# Designing a minibinder against a DUF3833 domain-containing protein

The binder covered a surface of strands and adjoining loops on a DUF3833 domain-containing protein from a Rhodospirillaceae bacterium, where hydrophobic side chains lay among charged ones. All structures and binding effects described here were computed rather than measured.

Target sequence: MTIEKCTNVPQMFVIEDFFNGKTKAWGMFEDRFGNVRKQFSVDIDGRWDGKVLRLEENFTYIDGELENRIWTIKKEDGNKYKGYADDIIGTALGECGGNTLTWQYDMKIKINDRSINVHFNDRMYLQPEGVLLSKARVSKLGVEIGVVTLTFIKNKPNSAPENYIPSSRQAAFELRPEPIR

Starting binder, 65 residues: QSYDAKLTKEEKLEEGKILFGINFEMIKEMLRKNAGDKEAVAEIKEMRYRLAAERRDFVRRVRAE

In the starting model, the binder's N-terminal loop lay against target Asn117, Lys140 and Leu141. Its two helices spanned from the hydrophobic patch around target Val143 to the loop bearing target Arg32 and Phe33. Each step introduced one mutation into the best design so far.

## The surface around target Leu141 and Val143

The Phe58→Tyr variant's predicted affinity stayed about level with that of the starting design, and Phe58 was kept. Either ring, projecting from binder helix 2, rested on target Leu141 and Val143, so the added hydroxyl seemed to matter little.

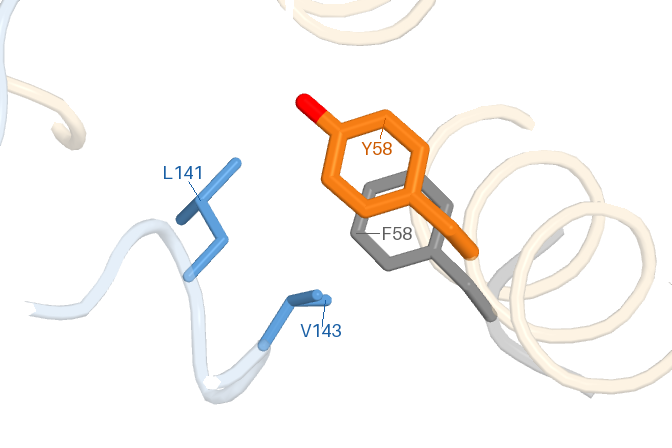
Phe58→Tyr beside target Leu141 and Val143, with the old side chain gray, the new one orange and target residues blue. Only one of the repeated predictions is pictured each time, with dashes for its possible hydrogen bonds; the description keeps to bonds found in a majority of the models.

Carrying Asp4→Gln in its loop, the binder was predicted to be far weaker than the starting design. Aspartate had formed a salt bridge with target Lys140 and a hydrogen bond to the backbone of target Leu141, while lying against both residues. Neutral glutamine retained only the packing against Leu141, suggesting that polar interactions helped secure the loop.

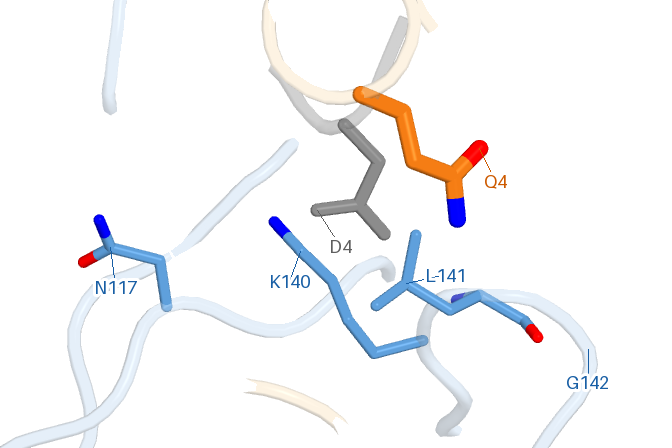
Asp4→Gln with target Asn117, Lys140, Leu141 and Gly142.

In simulations of the complex, the Leu19→Glu variant bound far less favorably than the starting design. From helix 1, leucine had nestled among target Ile116, Lys140, Val143 and Ile145. The variant could not be placed reliably, but burying a carboxylate among these mostly nonpolar neighbors would probably be costly.

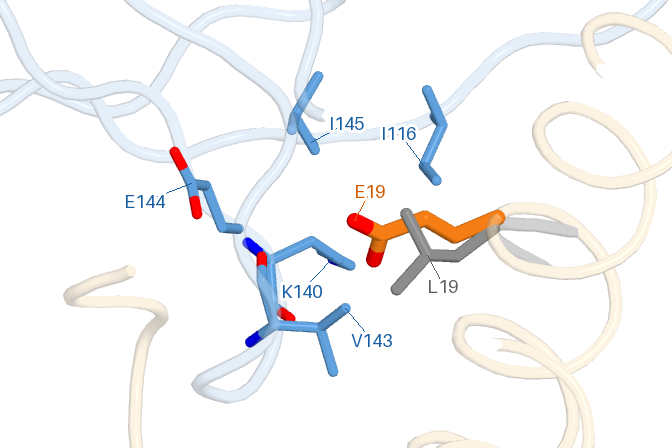
Leu19→Glu laid onto the earlier design's pose, with target Ile116, Lys140, Val143, Glu144 and Ile145.

Back in the binder's loop, Asp4→Trp lowered the computed affinity below that of the starting design. Tryptophan still leaned on target Lys140 and Leu141, which may explain why it cost less than glutamine. However, the salt bridge and hydrogen bond disappeared, and binder Lys12 lost contact with target Leu141.

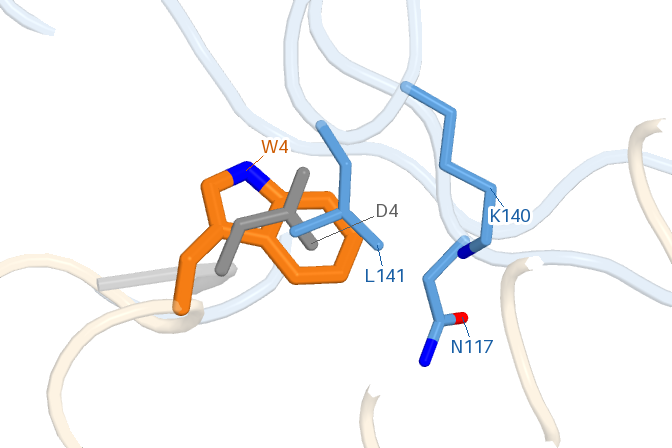
Asp4→Trp with target Asn117, Lys140 and Leu141.

## The helices around target Phe33

With Ile27→Pro, the binder was expected to be much weaker than the starting design. Isoleucine had pressed against target Phe33, and the variant gave no dependable pose. Proline lacks the backbone NH needed for helical hydrogen bonding, so it may have distorted helix 1.

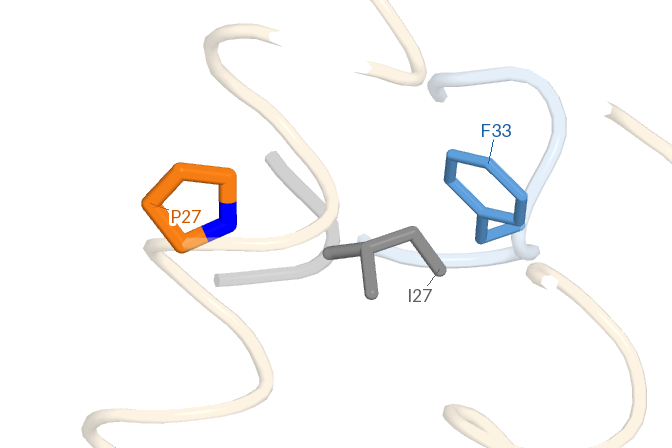
Ile27→Pro laid onto the earlier design's pose, beside target Phe33.

In the modelled complex, the Met47→Phe variant bound more favorably than the starting design and became the best design so far. Both side chains reached target Phe33 from helix 2, but a rigid aromatic ring plausibly fitted it better than flexible methionine. Elsewhere, binder Arg61 gained a hydrogen bond to the backbone of target Leu141, while binder Ile18 lost contact with target Ile116. Phe47 was carried forward.

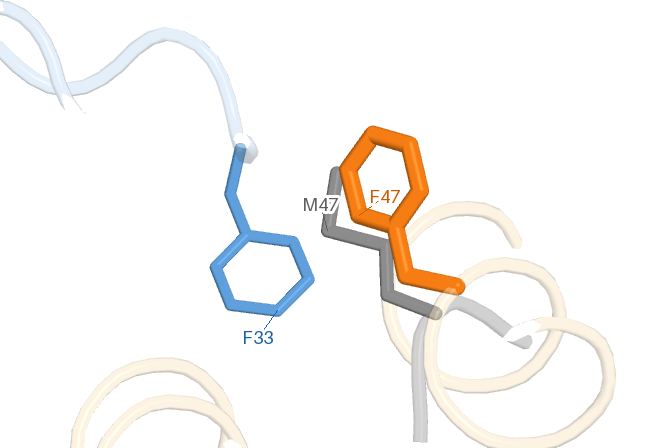
Met47→Phe beside target Phe33.

The Phe47→Arg variant's predicted affinity sank below that of the best design so far. Arginine still lay against target Phe33 and added a hydrogen bond to its backbone, while binder Met26 and Phe58 gained contacts with target Asp31 and Val143, respectively. Against this, binder Tyr3 stopped packing against target Asp106, and the Arg61 hydrogen bond vanished. Those losses, or the cost of partly burying a charge, may have outweighed the gains.

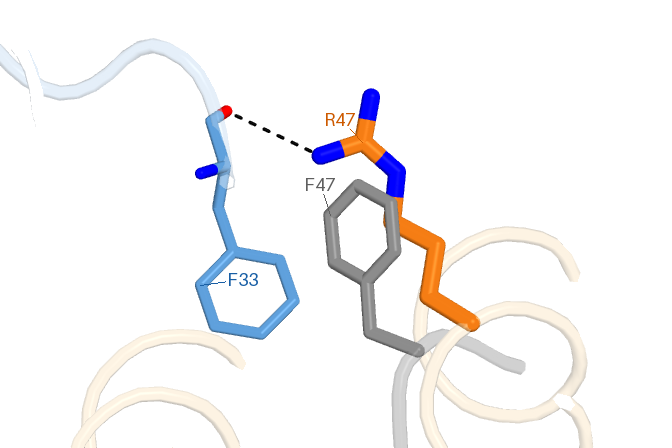
Phe47→Arg beside target Phe33.

## The binder's N-terminal loop and the end of helix 2

Carrying Tyr3→Lys, the binder was predicted to be far weaker than the Phe47 design. There, the loop tyrosine had lain against target Ile89, Asp106 and Asn117, with a backbone hydrogen bond to Asp106 and a hydrogen bond to Asn117. The variant's placement was uncertain, but a flexible, charged chain probably could not replace the broad ring.

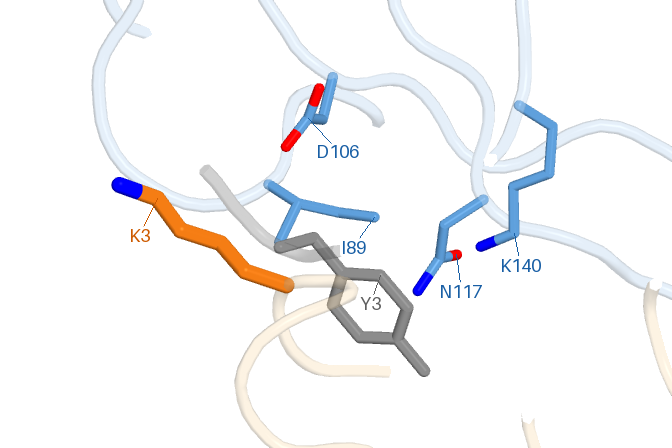
Tyr3→Lys with target Ile89, Asp106, Asn117 and Lys140.

In simulations, the Asp4→Glu variant bound about as favorably as the best design so far, and Asp4 stayed. Glutamate lost the salt bridge and packing with target Lys140, yet still touched target Leu141 and hydrogen-bonded to its backbone. Read alongside glutamine and tryptophan, this step suggested that the hydrogen bond, or the negative charge itself, mattered more than the particular salt bridge.

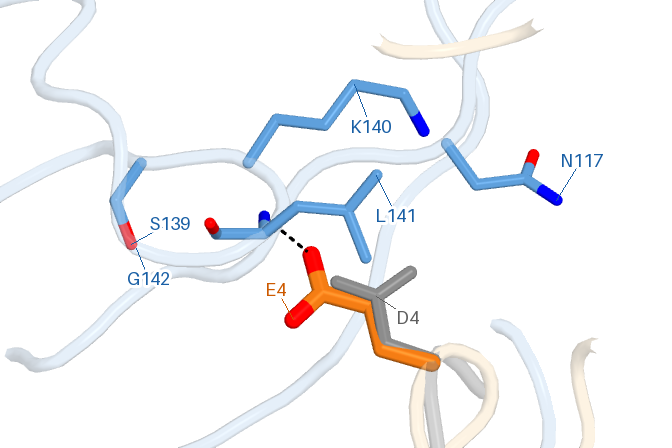
Asp4→Glu with target Asn117, Ser139, Lys140, Leu141 and Gly142.

The computed affinity of the Tyr3→Asn variant fell far below that of the best design so far. The small amide only grazed target Ile89 and Asp106, and the hydrogen bonds at this position were gone. New contacts from helix 1 to target Arg114, Phe33 and Asp31 apparently did not compensate.

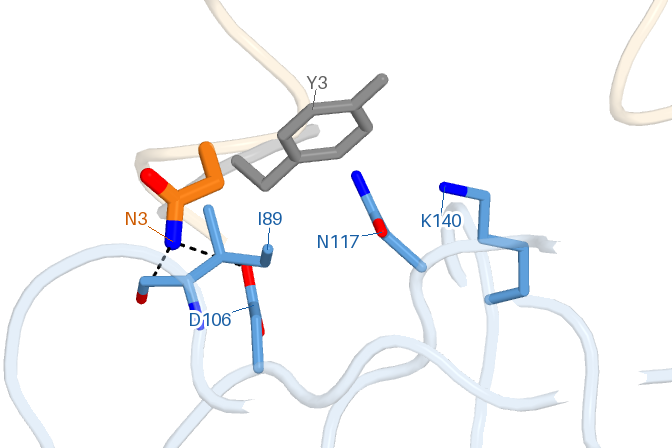
Tyr3→Asn with target Ile89, Asp106, Asn117 and Lys140.

With Arg61→Gln, near the end of helix 2, the binder was expected to be weaker than the best design so far. Arginine had donated a hydrogen bond to the backbone of target Leu141. Glutamine made no lasting contact with the target, perhaps because it was too short to reach.

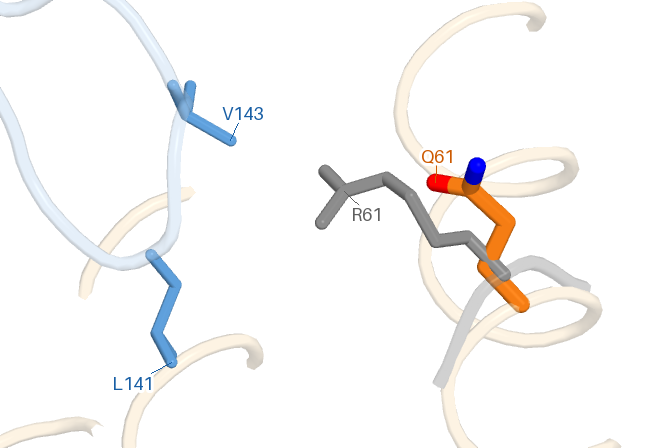
Arg61→Gln with target Leu141 and Val143.

In the modelled complex, the Tyr3→His variant bound far less favorably than the best design so far. Histidine preserved the hydrogen bonds at this position and still rested on target Ile89 and Asn117. Packing against target Asp106 was lost, as was the hydrogen bond from binder Arg61. These modest changes did not fully explain so large a drop, although every replacement tried pointed to a preference for tyrosine's larger ring.

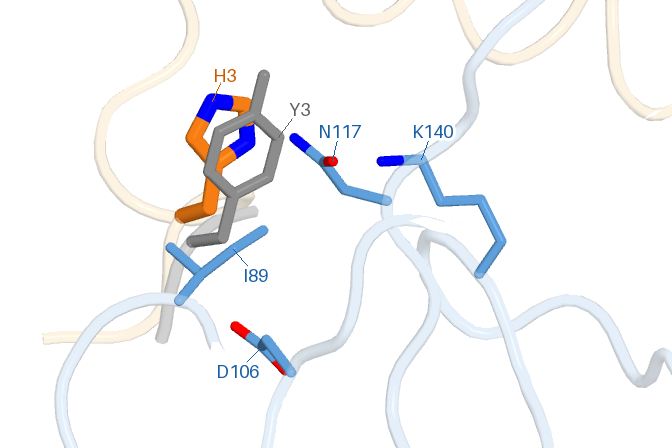
Tyr3→His with target Ile89, Asp106, Asn117 and Lys140.

The Lys6→Leu mutation took the predicted affinity below that of the best design so far. Neither side chain at this loop position touched the target consistently, so the contacts did not explain the result.

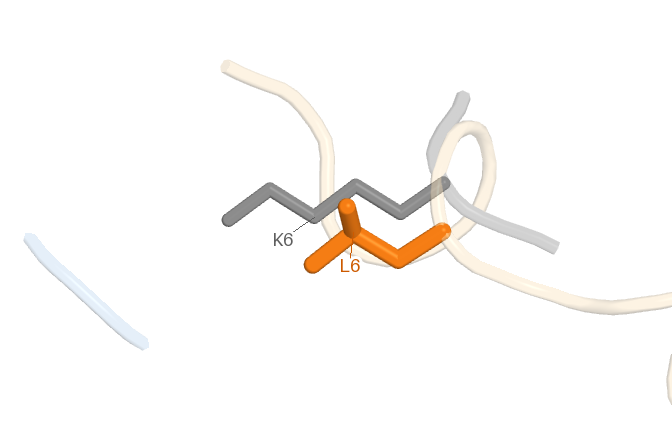
Lys6→Leu, with no target residue close enough to be drawn.

Carrying Leu7→Tyr, the binder was computed to be far weaker than the best design so far. Leucine had only brushed target Leu141, and tyrosine only brushed target Asn117 and Lys140. Nearby, however, binder Tyr3 lost its contact with target Ile89 and its hydrogen bond to Asn117, and binder Asp4 stopped packing against Lys140. The bulkier ring probably displaced the loop, at a cost that added contacts from binder Met26 and Phe58 did not repay.

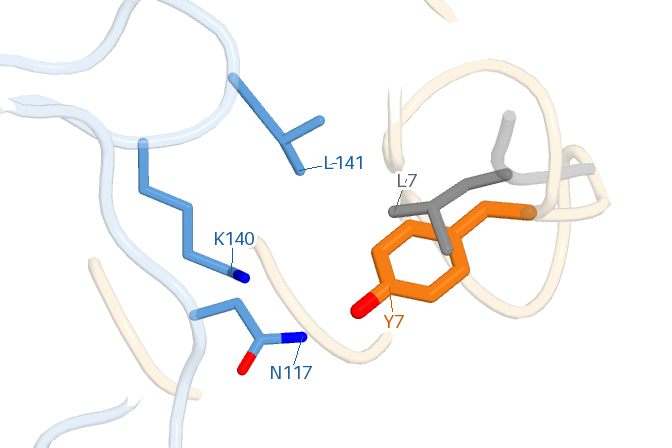
Leu7→Tyr with target Asn117, Lys140 and Leu141.

## The helices around target Arg32

In simulations, the Glu54→Phe variant bound far less favorably than the best design so far. Glutamate on helix 2 had formed a salt bridge with target Arg32. No trustworthy pose emerged for the variant, but leaving that arginine without its countercharge was a likely cause.

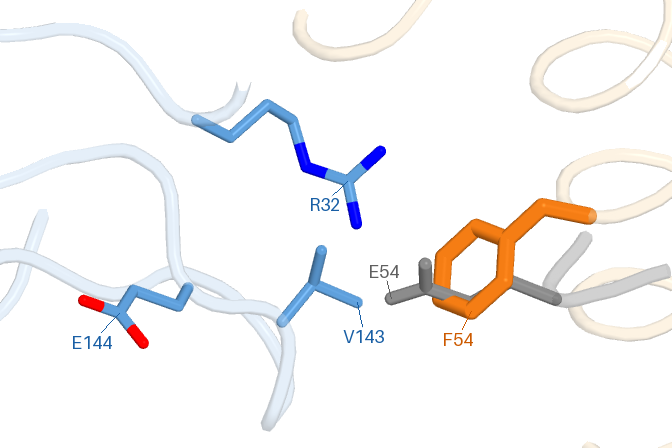
Glu54→Phe with target Arg32, Val143 and Glu144.

The Asn23→Leu variant's predicted affinity rose above that of the best design so far, and the mutation was kept. In the Phe47 design, this helix 1 asparagine had only skimmed target Arg32 and Phe33. Leucine settled against Arg32, and neighboring binder Ile22 gained contact with target Ile116. Arginine has a nonpolar stalk beneath its charged tip, which may have suited leucine better than a polar amide.

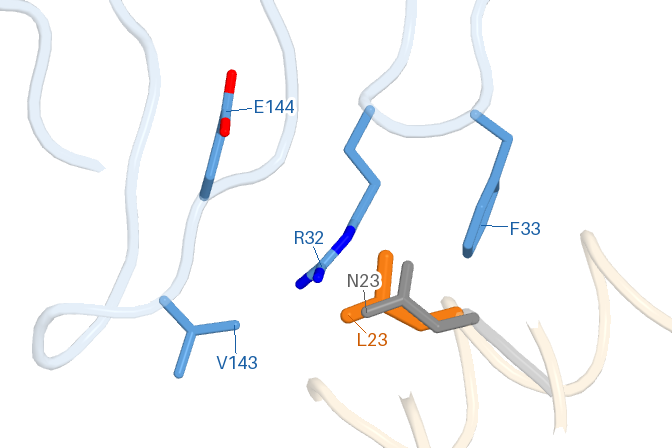
Asn23→Leu with target Arg32, Phe33, Val143 and Glu144.

## The interface as a whole

The best design overall combined Met47→Phe and Asn23→Leu. It was predicted to bind far better than the starting design, with a confidently modelled interface.

Final binder: QSYDAKLTKEEKLEEGKILFGILFEMIKEMLRKNAGDKEAVAEIKEFRYRLAAERRDFVRRVRAE

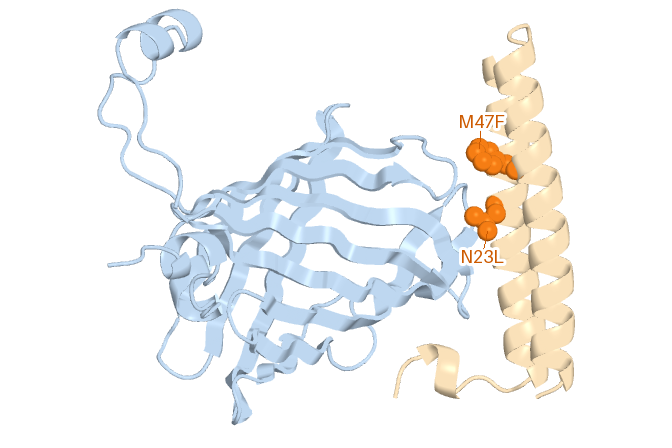
The final complex, with the target pale blue, the binder pale orange and the side chains from Asn23→Leu and Met47→Phe as orange spheres.

The predictions favored a hydrophobic helical face, with binder Phe47 joining Met26, Ile27 and Met30 around target Phe33, and binder Leu19 seated among target Ile116, Val143 and Ile145. Target Arg32 was best served by both a nonpolar neighbor, binder Leu23, and an acidic partner, binder Glu54. Binder position 58 accepted phenylalanine or tyrosine.

In and near the binder's loop, the predictions favored tyrosine at position 3, lysine at 6 and leucine at 7, with an acidic residue at 4 and arginine at 61 hydrogen-bonding to the backbone of target Leu141. They disfavored glutamate at 19, arginine at 47, proline at 27, a bulky ring at 7 or 54, and smaller or nonaromatic substitutes for Tyr3.